The target was the ADP-ribose glycohydrolase OARD1.

Target sequence: MAGSPNEDSEGSRITYVKGDLFACPKTDSLAHCISEDCRMGAGIAVLFKKKFGGVQELLSQQKKSGEVAVLKRDGRYIYYLITKKRASHKPTYENLQKSLEAMKSHCLKNGVTDLSMPRIGCGLDRLQWEHVSAMIEEVFDATDIRITVYTL

Starting binder sequence: QTYEEIIAELEELEELVLEAARKHNDPSLREGGLEEVRIVARAFKNGVFDSNEEIQELIEFMREAIYALLQ

Computed backbone of the complex, before any changes:
Amino acid sequence: MAGSPNEDSEGSRITYVKGDLFACPKTDSLAHCISEDCRMGAGIAVLFKKKFGGVQELLSQQKKSGEVAVLKRDGRYIYYLITKKRASHKPTYENLQKSLEAMKSHCLKNGVTDLSMPRIGCGLDRLQWEHVSAMIEEVFDATDIRITVYTL
Amino acid sequence: QTYEEIIAELEELEELVLEAARKHNDPSLREGGLEEVRIVARAFKNGVFDSNEEIQELIEFMREAIYALLQ
Repeated sequence: MAGSPNEDSEGSRITYVKGDLFACPKTDSLAHCISEDCRMGAGIAVLFKKKFGGVQELLSQQKKSGEVAVLKRDGRYIYYLITKKRASHKPTYENLQKSLEAMKSHCLKNGVTDLSMPRIGCGLDRLQWEHVSAMIEEVFDATDIRITVYTL
Repeated sequence: QTYEEIIAELEELEELVLEAARKHNDPSLREGGLEEVRIVARAFKNGVFDSNEEIQELIEFMREAIYALLQ
């Protein structure tokens, strides 16, 4: 029997790692959420700013909620999912899903096979990881992209 | 402000997250909010920030965001 409809699901399976996101393999692309104004003043976003810089480069891309801004650093991509208008706003599931779809499209066009990220949208942004993780699984289901989620 | 005072402020932020999470009965806020503060605390302990003013600005940003949840 050939043609199982689930043959490709292993490529988007989420793996969880306890540890420092920035200790991920240097070949992994990275993702996290920010606002349209590119203020990186909370949580892990500050560390992305310190490590990769590029605030003006991100602003020049003029991305809106539901889109993704991208930096290329050291042969890999750093994805900035734009999920809200201002840093003080709360993201929506609709905009997160749109941003994830935009990131998936960029990954496929550019040969990204491995993504590492925090529990995006959770914490002070108040999205629920149960729902966000299900959304990530659904968006990446038909791909061979491996996703690793880092937690402390 | 001293190293120990900054650590105490980060610990206070954790307590505020727990209070906000209880108010809203929100387990993702509890787990994720604690994680956000602890990521910053770990980075501070590892010397990531260039000055105490830098970490103090971040603490104030997070405190303001958490207080908004307590309103």

All structures and effects on binding described here were predicted from computer-built models of the interface, and none was measured.

The first variant carried the binder mutations Glu36→Asp, Val48→Leu and Ala65→Gln, and was a better predicted binder than the starting design. In helix 2, the shorter Asp36 kept the hydrogen bond to the backbone of target Leu124 and also settled against target Gly43. Leu48, in a loop, lay against target Lys50 as valine had, while Gln65 in helix 3 made only glancing contacts. A compact carboxylate may suit the space between these glycine-rich target loops, although the mutations were not tested separately. This variant became the parent sequence.

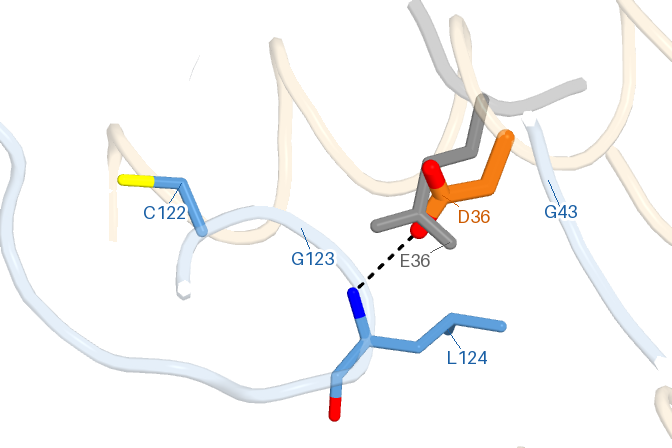
Glu36→Asp beside target Gly43, Cys122, Gly123 and Leu124, with the old side chain in gray, the new one in orange and target residues in blue. The close-ups each come from a single predicted structure, whose polar contacts are dashed; the text follows the consensus of the predictions, so the two can differ.

Ser28→Glu and Phe61→Leu together were predicted to stabilize the complex. In helix 2, Glu28 stayed against target Gln128 but bonded to the backbone of target Trp129, where serine had bonded to that of target Leu127. In helix 3, Leu61 kept the contacts with target Arg39 and Gly41 and gave up those with Ala42 and Ala87. Binder Asp36 gained a backbone-to-backbone hydrogen bond with target Gly43, suggesting a closer seating that offset losses such as the salt bridge from binder Glu31 to target Arg119. Both mutations joined the parent sequence.

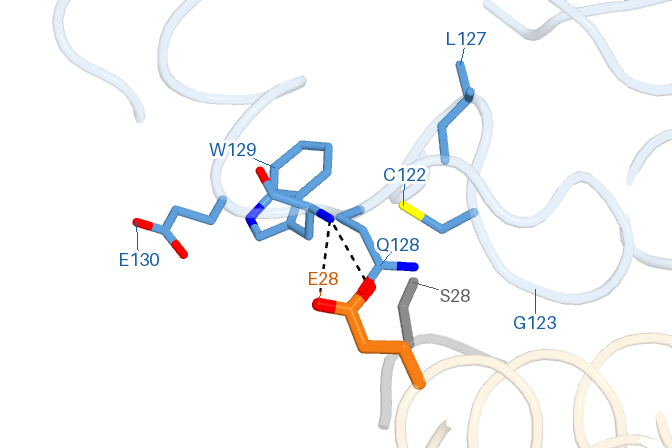
Ser28→Glu with target Leu127, Gln128, Trp129 and Glu130.

With Glu28→His, Leu29→Tyr and Val40→Trp, all in helix 2, the modelled interaction became much weaker. His28 lacked the bond to target Trp129. Tyr29 added contact with target Gly123 and Trp40 bonded to the backbone of target Gly43, but binder Asp36 lost its hydrogen bonds to target Gly43 and Leu124. The large rings may have made their own contacts at the cost of displacing Asp36. The parent sequence was kept.

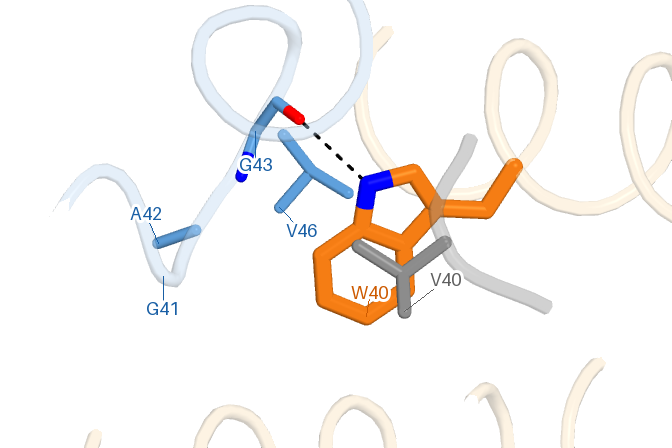
Val40→Trp with target Gly41, Ala42, Gly43 and Val46.

The combination of Leu29→Met, Ile39→Leu and Leu58→Phe gave a far poorer predicted binder and was dropped. Met29 no longer reached target Leu124, and Leu39 lost target Leu47. Phe58, in helix 3, spread onto target Met40 and Lys49, yet binder Asp36 again lost its hydrogen bonds. Exchanging one hydrophobic residue for another changes shape, which here may have been enough to disturb a polar contact.

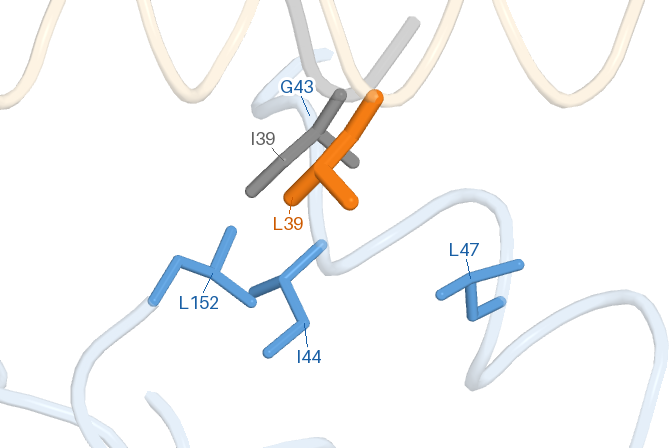
Ile39→Leu with target Gly43, Ile44, Leu47 and Leu152.

Glu35→Tyr and Asp36→Asn, neighbours in helix 2, were predicted to diminish binding greatly and were not kept. The contacts did not explain this: Tyr35 still lay against target Leu152, and Asn36 reproduced the interactions with target Gly43 and Leu124. Both mutations removed a negative charge, however. Backbone NH groups generally attract a carboxylate more than a neutral amide, so a hydrogen bond could have persisted while contributing less.

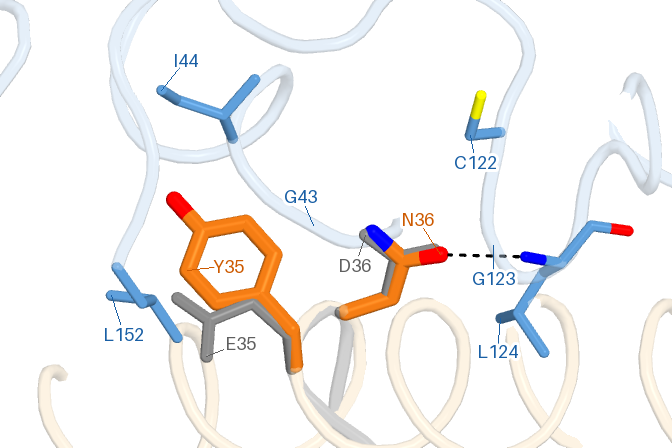
Asp36→Asn and Glu35→Tyr with target Gly43, Gly123, Leu124 and Leu152.

A variant with Leu48→Glu and Met62→His was predicted to destabilize the complex severely. Glu48 kept its backbone hydrogen bond to target Lys50 but lost the packing there, and binder Asp50 lost its salt bridge to that lysine. His62, in helix 3, bonded to the backbone of target Gly41 and Gly43, while binder Asp36 lost its own bond to Gly43. The new hydrogen bonds seem to have been a poor trade for the old interactions, and the parent sequence stood.

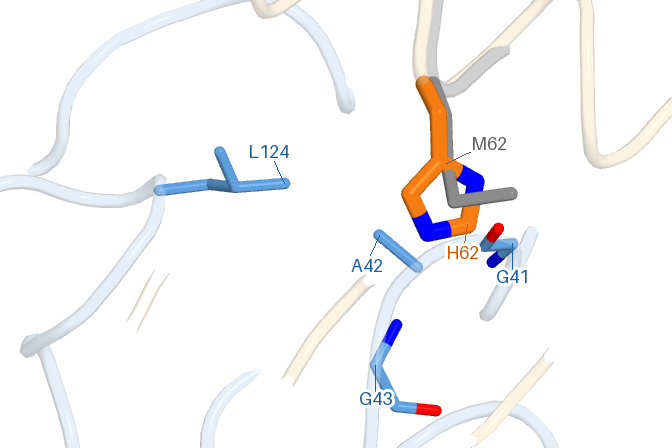
Met62→His with target Gly41, Ala42, Gly43 and Leu124.

After Glu54→Asp and Glu57→Gln in helix 3, the modelled interaction got weaker. Asp54 lost the salt bridge to target Lys50, presumably because it was a methylene shorter. Neutral Gln57 only grazed target Arg39, with which the glutamate had paired. A salt bridge needs both reach and charge, and each mutation took away one of these. Neither was carried forward.

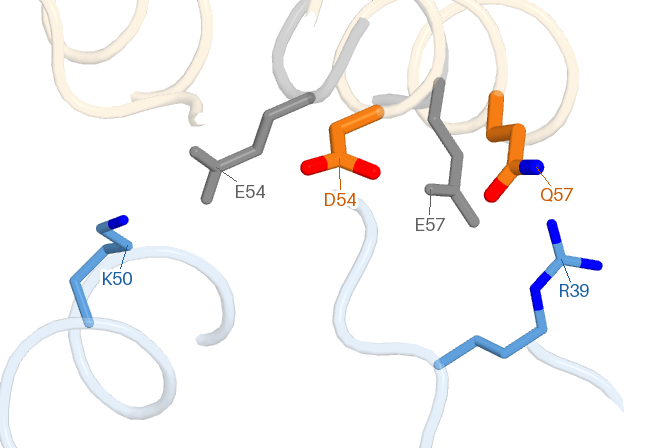
Glu57→Gln and Glu54→Asp with target Arg39 and Lys50.

Glu28→Ala, Gly32→Asn and Ala43→Phe, all in helix 2, produced a much poorer predicted binder. Alanine could not replace the glutamate's bond to target Trp129, and Asn32 merely brushed target Arg119, Cys122 and Gly123. Phe43 gained packing against target Leu47, but binder Ile39, Leu48 and Glu57 lost interactions with target Ile44, Lys50 and Arg39, respectively. Such scattered losses suggest that the binder had shifted. The variant was set aside.

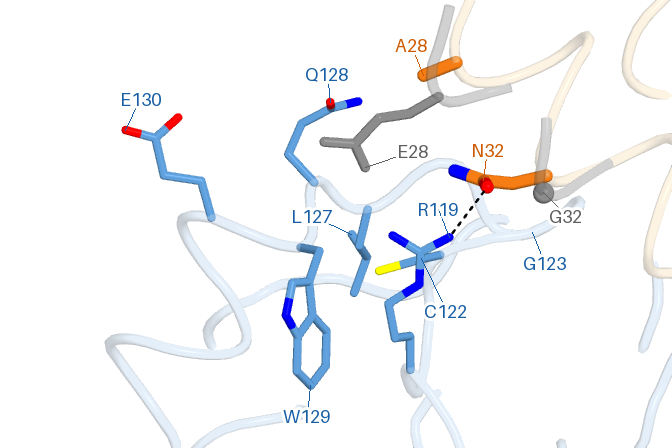
Glu28→Ala and Gly32→Asn with target Arg119, Cys122, Gly123, Gln128 and Trp129.

Pairing Glu35→Lys with Asp36→Gly was predicted to diminish binding sharply, leaving the parent sequence unchanged. Lys35 traded contact with target Leu152 for a bond to the backbone of target Thr151. Gly36 kept the main-chain bond to target Gly43 but, having no side chain, lost its packing and the bond to target Leu124. This fitted an important role for the aspartate, though position 35 had again changed alongside it.

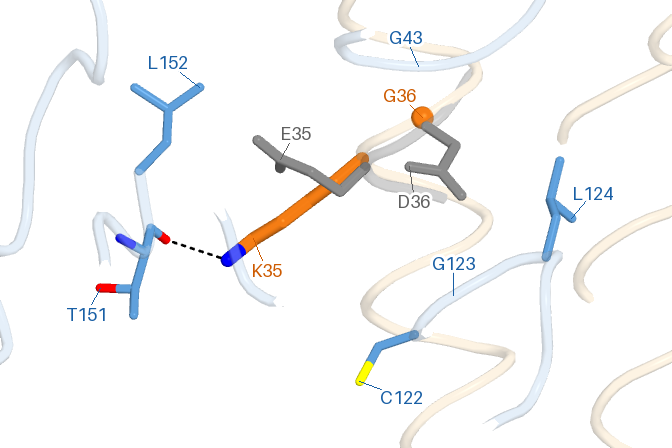
Asp36→Gly and Glu35→Lys with target Gly43, Leu124, Thr151 and Leu152.

The variant carrying Arg42→Met and Glu54→Ala was a poorer predicted binder and was not adopted. Arg42, in helix 2, had only skimmed target Leu152, so methionine gave up little direct contact. Ala54 removed the salt bridge to target Lys50. That seems the likelier cause, since the earlier Asp54 variant had lost the same interaction.

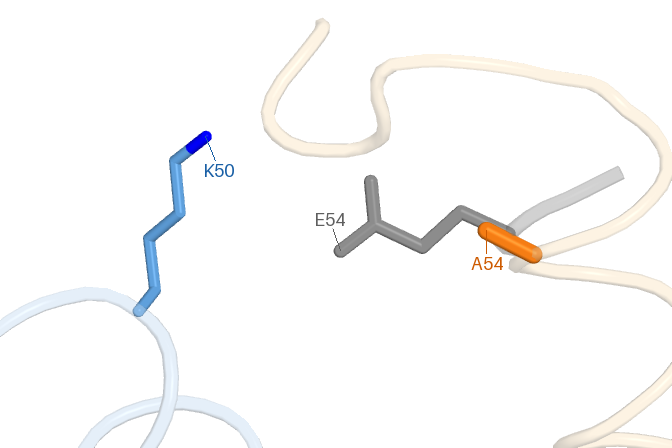
Glu54→Ala with target Lys50.

Glu28→Tyr, Leu29→Asn and Glu54→Phe weakened the modelled interaction. Tyr28 lost the bond to target Trp129, and Phe54 rested on target Lys49 instead of pairing with target Lys50. Asn29 left target Leu124 but hydrogen-bonded to the target backbone at Gly123, Arg126 and Leu127. Those bonds may have cushioned the losses, but asparagine was never tried alone. The parent sequence was retained.

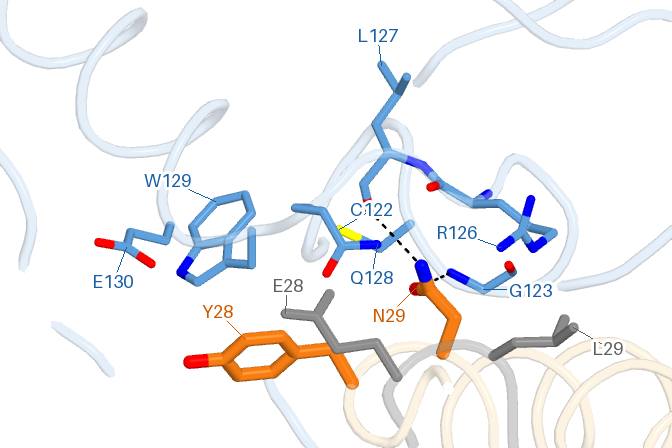
Leu29→Asn and Glu28→Tyr with target Gly123, Arg126, Leu127, Gln128 and Trp129.

Together, Asp26→Trp, Phe49→Glu and Gln65→Thr were predicted to destabilize the complex greatly, and were discarded. The variant could not be placed reliably on the target, so only the old contacts offered clues. In the parent sequence, loop residue Asp26 formed a salt bridge with target Arg126, and Phe49, in the other loop, lay against target Val46 and Lys50. Gln65 had by then formed hydrogen bonds to target Asp125 and the backbone of target Leu124. Changing all these sites at once may have removed too much support.

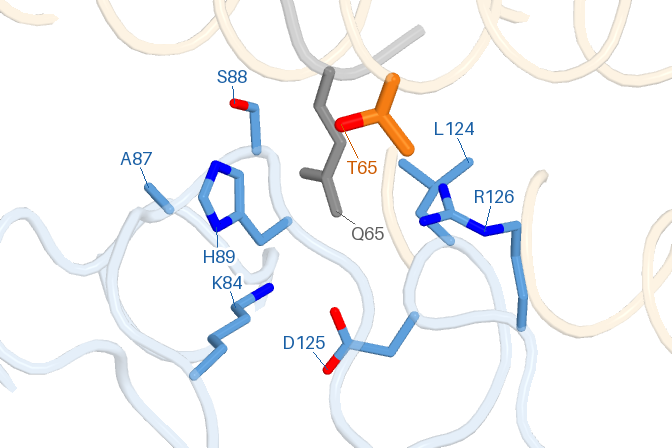
Gln65→Thr with target Ala87, Ser88, Leu124 and Asp125.

Asp26→Glu, Glu28→Arg and Glu64→Ala were predicted to diminish binding. Glu26 preserved the salt bridge to target Arg126. Arg28 exchanged the bond to target Trp129 for a hydrogen bond to target Gln128 and a salt bridge with target Glu130, while Ala64 in helix 3 lost a hydrogen bond to target Ser88. The new charge pair apparently did not repay the losses, and the parent sequence stayed.

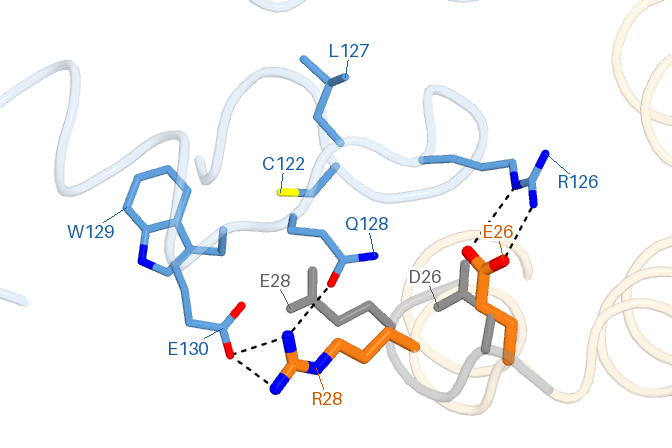
Glu28→Arg and Asp26→Glu with target Arg126, Gln128, Trp129 and Glu130.

With Gly33→Met, Leu58→Asn and Leu61→Trp, the modelled interaction grew far weaker, and the variant was rejected. Each new residue found partners: Met33 in helix 2 met target Gly123 and Leu124, Asn58 bonded to the backbone of target Gly41 and Ala42, and Trp61 moved onto target Ala42, Ala87, Ser88 and Leu124. Meanwhile binder His24 and Asp26 lost their interactions with target Arg126, and binder Glu28 came off target Gln128. The added bulk may have levered that end of the interface apart.

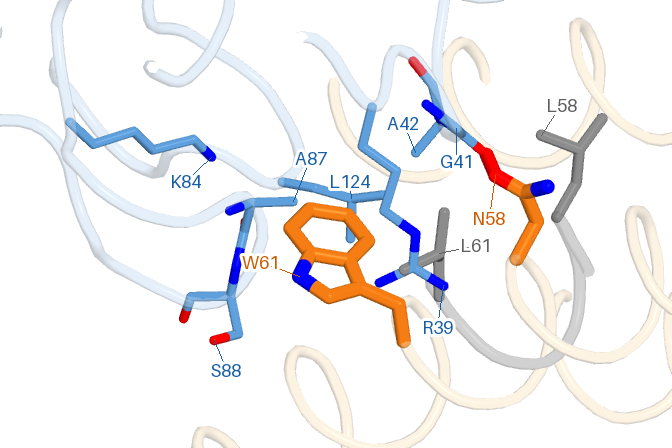
Leu61→Trp and Leu58→Asn with target Arg39, Gly41, Ala42, Ala87, Ser88 and Leu124.

Glu28→Ser, Asp36→Glu and Leu58→Val made a poorer predicted binder. The first two restored starting residues: Ser28 lost the bond to target Trp129, and Glu36 kept the bond to target Leu124 but not the main-chain bond to target Gly43. Binder Val40 also came away from target Ala42 and Val46. Because Val58 touched the same residues as leucine, the reversions seem the more likely cause. None of these mutations was kept.

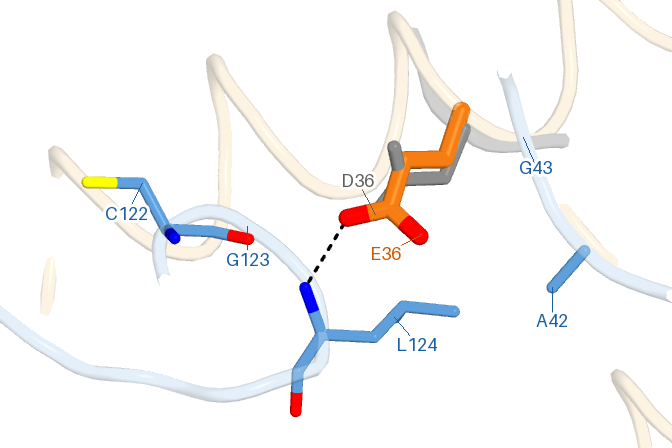
Asp36→Glu with target Ala42, Gly43, Gly123 and Leu124.

In helix 2, Glu28→Asp, Glu35→Ile and Ile39→Leu were predicted to destabilize the complex substantially. Asp28 kept the charge but lost the bond to target Trp129, probably for lack of reach, and Ile35 scarcely met target Leu152. As before, Leu39 lost target Leu47, hinting that isoleucine's branching fitted better. Binder Leu48 also lost its packing, and binder Asp50 its salt bridge, with target Lys50. The parent sequence remained in place.

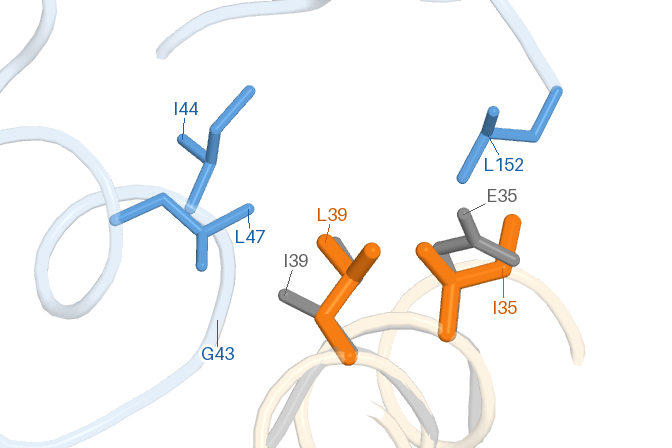
Ile39→Leu and Glu35→Ile with target Gly43, Ile44, Leu47 and Leu152.

Gly32→Phe, Phe49→Met and Leu58→Asp were predicted to boost binding. Where glycine had only grazed target Gly123, Phe32 lay against target Arg119 and Cys122. Asp58 stayed on target Gly41 and exchanged contact with target Val46 for a salt bridge to target Lys49. Met49 touched target Val46 and Lys50 only lightly, binder Leu48 lost its packing on that lysine, and binder Glu57 parted from target Arg39. The new ring and charge pair plausibly outweighed these losses, and all three mutations were carried forward.

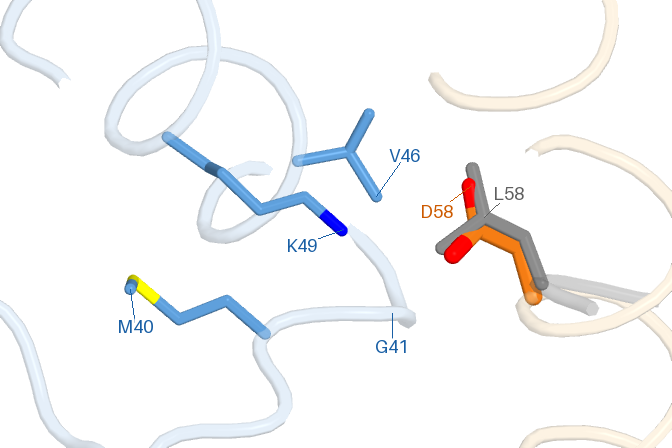
Leu58→Asp with target Met40, Gly41, Val46 and Lys49.

That variant was the best overall, a far better predicted binder than the starting design, with a confidently modelled interface. It carried Ser28→Glu, Gly32→Phe, Glu36→Asp, Val48→Leu, Phe49→Met, Leu58→Asp, Phe61→Leu and Ala65→Gln.

Final binder sequence: QTYEEIIAELEELEELVLEAARKHNDPELREFGLEDVRIVARAFKNGLMDSNEEIQEDIELMREQIYALLQ

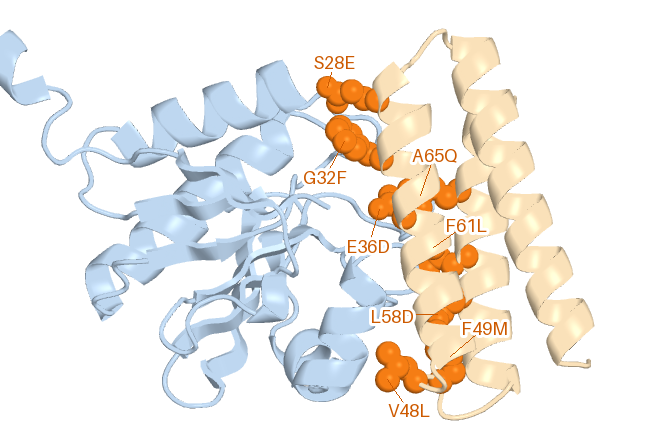
The whole final complex, with the target in pale blue, the binder in pale orange and the side chains that differ from the start as orange spheres.

Since mutations always came in groups, preferences at single positions remained inferences. The predictions favored acidic side chains of the right length facing the target's loop backbone: a short Asp36 between target Gly43 and Leu124, and a longer Glu28 reaching target Trp129. They also favored acids opposite the target's basic residues, with binder Asp26 at Arg126, binder Asp50 and Glu54 at Lys50, and binder Asp58 at Lys49. The binder's polar Glu64 and Gln65 supplied hydrogen bonds to target Ser88 and Asp125.

For packing, the predictions favored modest aliphatic residues: Leu29 on target Leu124, Ile39 on target Ile44 and Leu47, Val40 on target Ala42 and Val46, and Leu61 on target Arg39 and Gly41. There was room for an aromatic ring at binder position 32, against target Arg119 and Cys122. They disfavored variants that removed the charges at binder positions 35 and 36, shortened Glu28 or Glu54, replaced Ile39 with leucine, or put tryptophan at 40 or 61, as well as those that gained new contacts at the expense of the hydrogen bonds made by binder Asp36.